# Mutating a minibinder against a RimJ/RimL family N-acetyltransferase

The target was a RimJ/RimL family protein N-acetyltransferase from Weeksellaceae.

Target sequence: MILENDFVRLEVLNAAHFKYLKEFVHQVESWKLSTIQVETEKDMEDYINIAIQNYHEKTQIPFVVFDKITQKFVGSTRLYEINSKNKTAKLGYTWYAKEAQGTKVNKSCKFLILDYAFDKLDVQRIEFNADTRNEKSINAMKSIGAEIEGVLRDHTVLPDGYRRDTIVLSILKNDWKNGLKKKLEDKLK

Starting binder sequence: MEEVRELAKKIAKELGIKPKIIYIDPLTEERAKDFKHIEDGKYEKVMSNSVIFRLDGKFYEAFFKR

Modelled complex:
Amino acid sequence: MILENDFVRLEVLNAAHFKYLKEFVHQVESWKLSTIQVETEKDMEDYINIAIQNYHEKTQIPFVVFDKITQKFVGSTRLYEINSKNKTAKLGYTWYAKEAQGTKVNKSCKFLILDYAFDKLDVQRIEFNADTRNEKSINAMKSIGAEIEGVLRDHTVLPDGYRRDTIVLSILKNDWKNGLKKKLEDKLK
Amino acid sequence: MEEVRELAKKIAKELGIKPKIIYIDPLTEERAKDFKHIEDGKYEKVMSNSVIFRLDGKFYEAFFKR
Repeated sequence: MILENDFVRLEVLNAAHFKYLKEFVHQVESWKLSTIQVETEKDMEDYINIAIQNYHEKTQIPFVVFDKITQKFVGSTRLYEINSKNKTAKLGYTWYAKEAQGTKVNKSCKFLILDYAFDKLDVQRIEFNADTRNEKSINAMKSIGAEIEGVLRDHTVLPDGYRRDTIVLSILKNDWKNGLKKKLEDKLK
Repeated sequence: MEEVRELAKKIAKELGIKPKIIYIDPLTEERAKDFKHIEDGKYEKVMSNSVIFRLDGKFYEAFFKR
């Protein structure tokens, strides 16, 4: 499965992508506030292995992001906690190389995945989670129309031992169809 | 596809990988370009539990259970 526009191509993560993703160890500053930490090639291999198994179990769809402008793989993002009974999923595990941050890459990935989730998977709600300290991630989600639902106090422990508060945001299928899709589509023109 | 699975299992045994296949998929044309150096019947280990191999001109990825 491939999702793409003029700016990016999303490929479902597989083992062949390790060749490209292993080069990002030490390059992703967004790990600082993330539940994921990839410091070595071995960590990247473990990360990819887990993601592939979750895809095979149909609980996640992990994507690798190819930047069509620079012609390089630049990161990853995924749908996870896919619940077919409740028609819900989360969008996250998002990381990009520094040169892809602040470009149209993130908005393009969000557009393609949200459109796929709402149209093809018939998901009714997409949830986003972030560390309350992660202002860049929170602002990015708000910029595409995600609504804040609340803060989970003392929610989880990060790899560095810090117990974080987690902010929860969401986009509903009705929000998407009633204006957000067009607004985001216009921002990508 | 039986021939492809048998080759994958043979490769796993040669590499000391448990031959329990999670998936075998053909590579897309775009990904196959990165592995054109692999000769027919040969392979390249990609991760500790995965290989890319070529059979009858086609490229496959096998991913094994750790």

Every structure and binding outcome described here was computed rather than measured.

## Candidate 1: Val46Met

Val46Met, in the binder's second strand, was predicted to be neutral, so the starting design remained the reference, the design on which the next mutation was made and judged. Valine only grazed target Ala15, Ala16 and Phe18, and methionine likewise just brushed Ala15 and Phe18. Binder Glu61 also stopped packing against target Ala15. The longer side chain apparently found no useful extra surface.

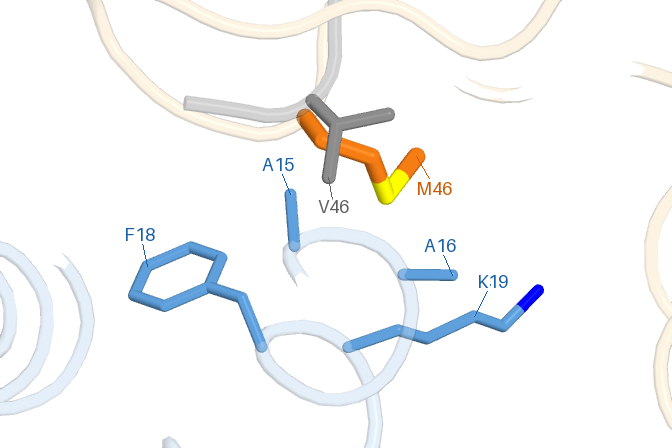
Val46Met beside target Ala15, Ala16, Phe18 and Lys19, with the old side chain in gray, the new one in orange and target residues in blue. Only one of the repeated predictions is pictured each time, with dashes for its possible hydrogen bonds; a bond that most other predictions lack is treated as absent in the text.

## Candidate 2: Met47Trp

Met47Trp, one position along the strand, ranked lower than the reference and was dropped. Methionine had rested against target Ala15, Phe18, Glu45 and Ile48, a largely nonpolar patch. With tryptophan, the binder could not be placed reliably on the target. A slender, flexible side chain may fit this patch in a way that a rigid double ring cannot.

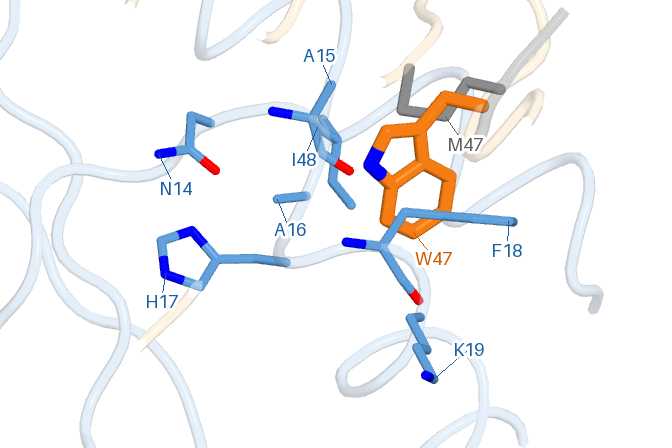
The Met47Trp variant laid onto the earlier design's pose, near target Ala15, Phe18, Lys19 and Ile48.

## Candidate 3: Arg5Lys

With Arg5Lys, in the binder's first helix, the modelled interface improved, and this candidate became the reference. Neither positively charged residue touched the target consistently. Elsewhere, binder Asp34 gained a salt bridge to target Lys19, and binder Val46 settled against target Ala15. Binder Tyr23 and Glu61 lost their hydrogen bonds to the target backbone at Ala15 and Ala16, respectively. The effect was presumably indirect, and these mixed changes did not clearly explain it.

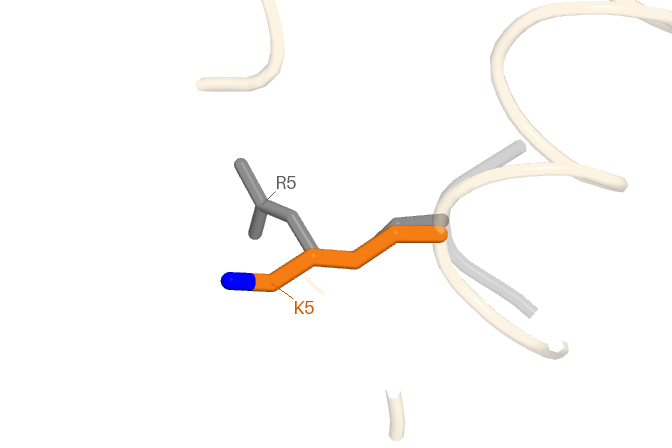
Arg5Lys, with no target residue close enough to be drawn.

## Candidate 4: Asn49Leu

Asn49Leu, in the loop after the binder's second strand, was predicted to be strongly deleterious and was not kept. The binder's asparagine had formed a hydrogen bond with the target's own Asn49, whereas the leucine variant had no dependable binding pose. Leucine's side chain cannot form hydrogen bonds. Asparagine also readily adopts backbone angles found in tight turns, so the mutation may have disturbed the loop's shape.

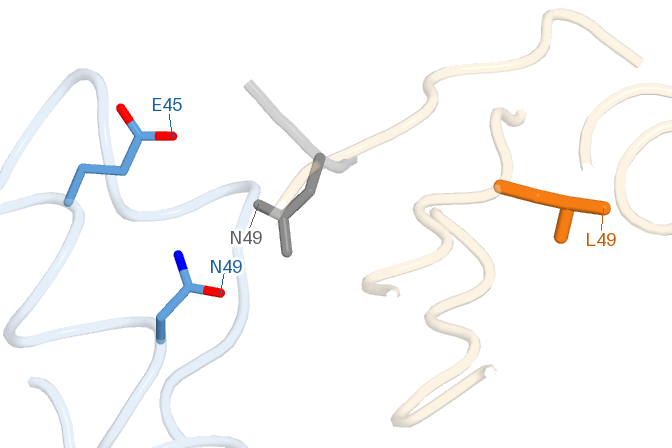
The Asn49Leu variant overlaid on the earlier design's pose, beside target Glu45 and Asn49.

## Candidate 5: Arg54Lys

Arg54Lys, in the binder's third strand, ranked higher and joined Arg5Lys in the reference. Position 54 had no persistent contact with the target before or after. Binder Asp25, however, gained a hydrogen bond to target His56, and packing against target Ala15 was gained by binder Phe63 and lost by binder Glu61. A small adjustment in how the binder sat may have been responsible.

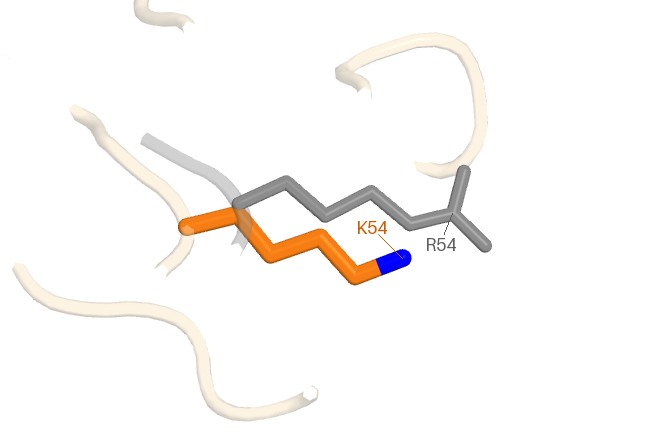
Arg54Lys, too far from the target for any of its residues to appear.

## Candidate 6: Asn49Tyr

The modelled interface deteriorated sharply with the binder loop mutation Asn49Tyr, which was discarded. Where asparagine had hydrogen-bonded to target Asn49, tyrosine left the binder's placement uncertain. Tyrosine can form hydrogen bonds, but its hydroxyl sits much farther from the backbone. Together with the leucine result, this suggested a need for asparagine's compact polar shape or its backbone preferences.

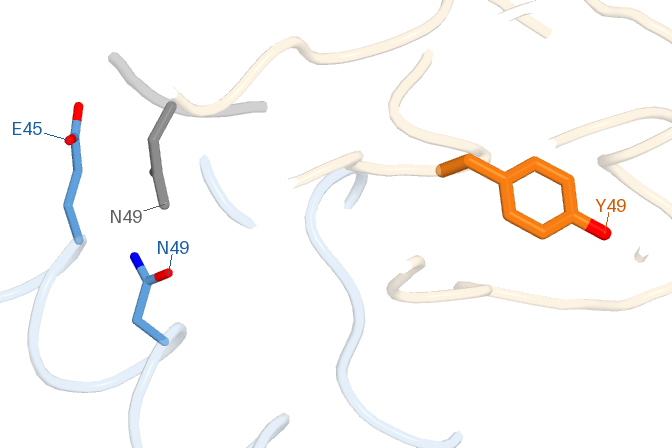
The Asn49Tyr variant superimposed on the earlier design's pose, with target Glu45 and Asn49.

## Candidate 7: Tyr23Ile

Tyr23Ile, in the binder's first strand, ranked far lower, leaving the reference unchanged. Tyrosine had lain against target Gln53 and His56, while isoleucine touched target Ile52 and His56. Contact with the histidine therefore survived, but a short, branched side chain probably made a poor substitute for a broad aromatic face on this fairly polar stretch of helix.

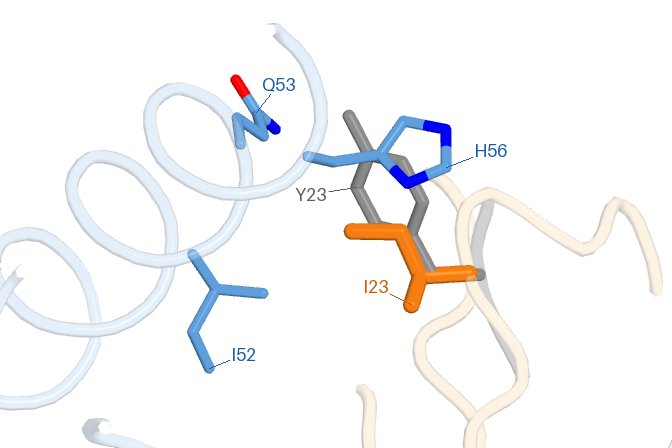
Tyr23Ile next to target Ile52, Gln53 and His56.

## Candidate 8: Asp34Trp

In the binder's second helix, Asp34Trp was predicted to be highly deleterious and was set aside. Aspartate had nestled against target Lys19 and Tyr20, forming a salt bridge with the lysine and a hydrogen bond with the tyrosine. No trustworthy arrangement of the complex emerged with tryptophan. A small carboxylate suits both partners, so the lost charge and the added bulk could each have contributed.

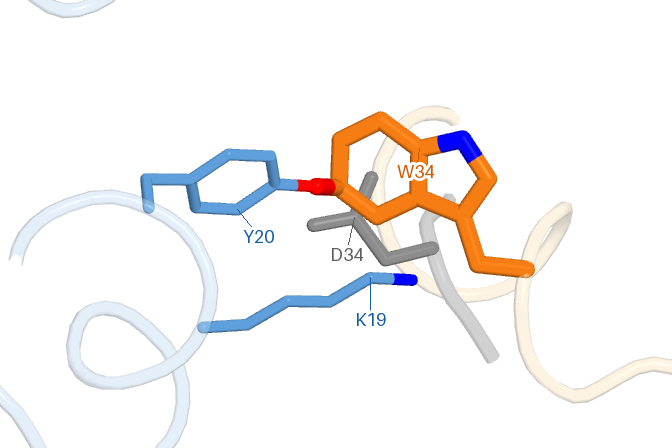
Asp34Trp with target Lys19 and Tyr20.

## Candidate 9: Ile21Ser

In the binder's first strand, Ile21Ser was predicted to be beneficial and was carried forward with both lysine mutations. Neither isoleucine nor serine engaged the target steadily. New packing appeared between binder Thr28 and target Ile2, and between binder Glu61 and target Ala15, while binder Phe63 traded target Ala15 for Gln53.

The salt bridge from binder Glu30 to target Arg9 disappeared, as did the hydrogen bond between the binder's and target's Asn49. The benefit may have come from a shifted pose. It also hinted that this hydrogen bond alone did not explain the earlier sensitivity of binder position 49.

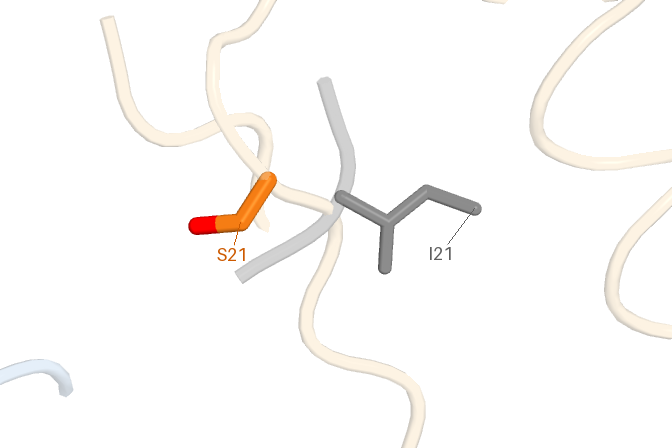
Ile21Ser, with the old binder laid onto the new pose and no target residue near enough to draw.

## Candidate 10: Met47Trp

Made on the updated reference, the second-strand mutation Met47Trp ranked far lower and was rejected. Methionine had still occupied the patch formed by target Ala15, Phe18, Glu45 and Ile48, and tryptophan again gave no reliable pose. Seeing this in two backgrounds strengthened the inference that the site could not accommodate so large a ring.

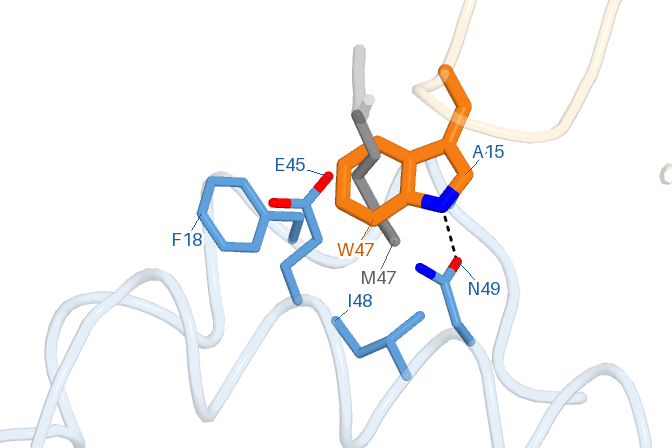
Met47Trp among target Ala15, Phe18, Glu45, Ile48 and Asn49.

## Candidate 11: Thr28Val

Thr28Val, in the loop before the binder's second helix, made the modelled interface deteriorate markedly, so threonine stayed. Both residues leaned on target Ile2, and binder Glu61 lost its packing against target Asn14. These contacts did not explain so large an effect. Valine resembles threonine in shape but lacks its hydroxyl, which may have steadied the start of the helix.

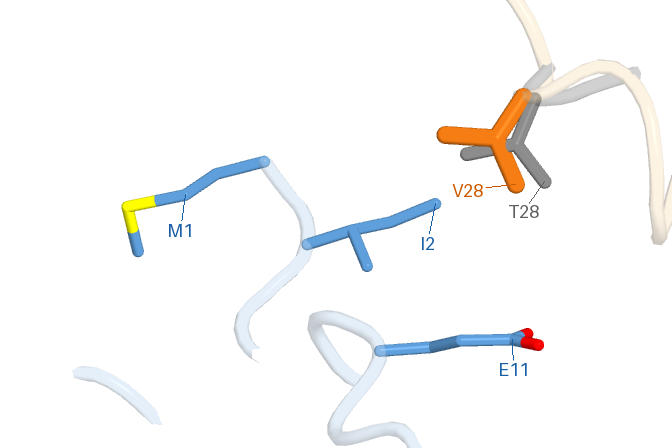
Thr28Val near target Met1, Ile2 and Glu11.

## Candidate 12: Asp34Tyr

The candidate carrying Asp34Tyr in its second helix ranked much lower and went no further. Aspartate had held a salt bridge to target Lys19 and a hydrogen bond to target Tyr20, but the tyrosine variant could not be positioned with confidence. Like tryptophan, tyrosine is bulky and uncharged, so these mutations could not separate the importance of size from that of charge.

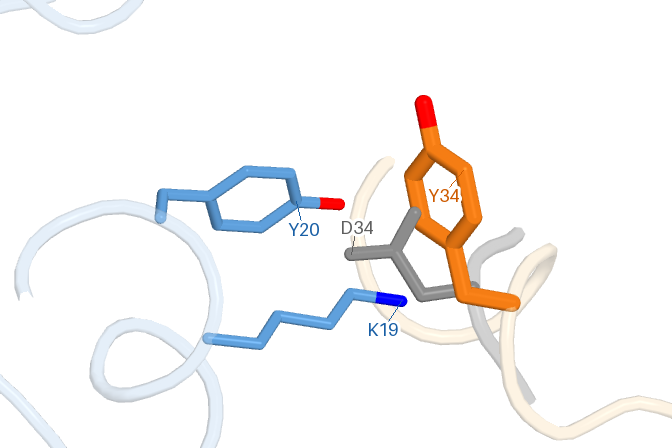
Asp34Tyr alongside target Lys19 and Tyr20.

## Candidate 13: Glu61Phe

Glu61Phe, in the binder's fourth strand, ranked about level with the reference and was not adopted. Glutamate had touched target Asn14 and Ala15 and hydrogen-bonded to the Ala15 backbone. Phenylalanine kept the Asn14 contact and reached target Ile52, while the binder's own Ile52 came to rest on target Ala16. New nonpolar packing plausibly offset the lost hydrogen bond.

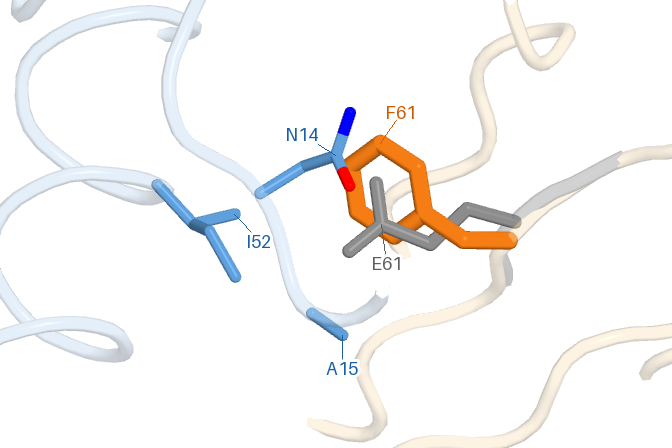
Glu61Phe with target Asn14, Ala15 and Ile52.

## Candidate 14: Phe63Tyr

On the same strand, Phe63Tyr was predicted to be neutral, and the reference kept phenylalanine. The ring still met target Asn49 and Ile52 but lost Gln53. Binder Asp25 and Ile52 gained packing against target His56 and Ala16, respectively, and binder Glu30 recovered its salt bridge to target Arg9. Meanwhile, binder Glu61 lost its hydrogen bond to the backbone of target Ala15, and binder Lys65 its salt bridge to target Glu57. Gains and losses seemed to cancel.

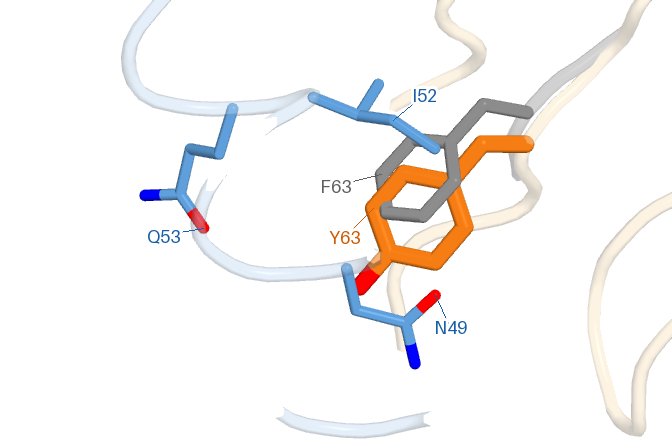
Phe63Tyr beside target Asn49, Ile52 and Gln53.

## Candidate 15: Asp25Val

With Asp25Val, in the binder's first strand, the modelled interface deteriorated severely, and the reference stood. Aspartate had hydrogen-bonded to target His56, which valine scarcely reached. A carboxylate can accept a hydrogen bond from a histidine ring and a hydrocarbon cannot, which offered a likely explanation.

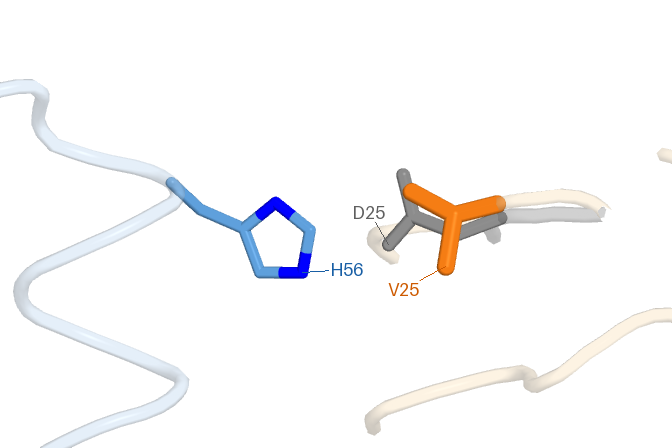
Asp25Val and target His56.

## Candidate 16: Tyr23Glu

Tyr23Glu, also in the first strand, was predicted to be strongly deleterious and was left behind. Tyrosine had packed against target His56, whereas the glutamate variant lacked a well-defined pose. Since neither nonpolar isoleucine nor charged glutamate could replace it, tyrosine's aromatic shape probably mattered, either against the histidine or within the binder's fold.

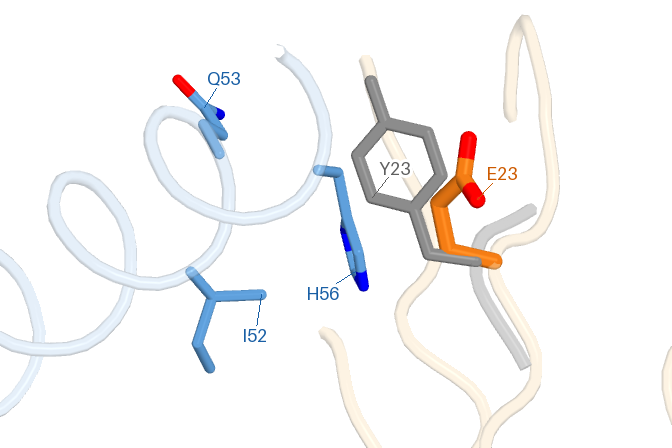
Tyr23Glu near target Ile52, Gln53 and His56.

## Candidate 17: Arg31Leu

Arg31Leu, in the binder's second helix, ranked lower and was not retained. Arginine had stretched across target Glu11, Ala16, His17 and Phe73, forming a salt bridge with Glu11 despite lying near the positive charge of target Arg9. Leucine touched only Ala16 and His17, and binder Glu30 no longer packed against target Arg9. Arginine's reach and salt bridge apparently outweighed any repulsion.

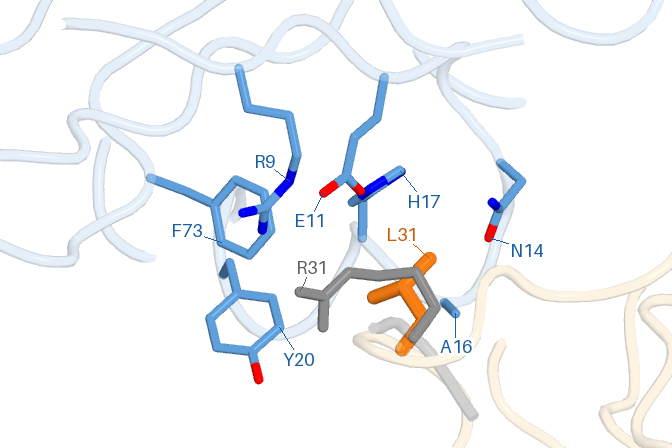
Arg31Leu among target residues including Arg9, Glu11, Ala16, His17 and Phe73.

## The final design: Arg5Lys, Ile21Ser and Arg54Lys

The best design overall was candidate 9, which combined Arg5Lys, Ile21Ser and Arg54Lys. It ranked far higher than the starting design, and its interface was predicted with confidence.

Final binder sequence: MEEVKELAKKIAKELGIKPKSIYIDPLTEERAKDFKHIEDGKYEKVMSNSVIFKLDGKFYEAFFKR

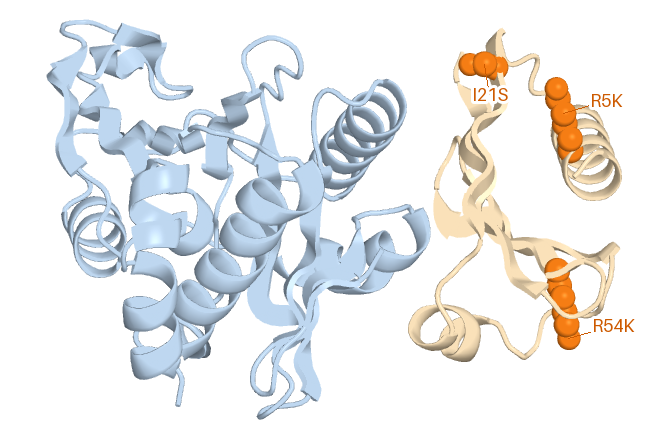
The whole final complex, with the target in pale blue, the binder in pale orange and the side chains changed by Arg5Lys, Ile21Ser and Arg54Lys as orange spheres.

## What this target wants from a binder

The predictions favored matched polar side chains: binder Asp34 for target Lys19 and Tyr20, binder Asp25 for target His56, and the long, positive binder Arg31 for target Glu11. For packing, they favored the flexible binder Met47 against target Ala15, Phe18 and Ile48, and the aromatic binder Tyr23 against target His56. Binder Phe35, Ser48 and Lys65 also contacted the target but were never varied.

Binder positions 46, 61 and 63 tolerated methionine, phenylalanine and tyrosine, respectively, without predicted gain. Every improvement came from a position without steady target contact, so such positions deserve exploration, although their effects were hard to explain.

The predictions argued against tryptophan at binder position 47, large aromatics at 34, nonpolar replacements at 25 or 31, and losing the ring at 23. In the binder's loops, they favored keeping Thr28 and Asn49 small and polar.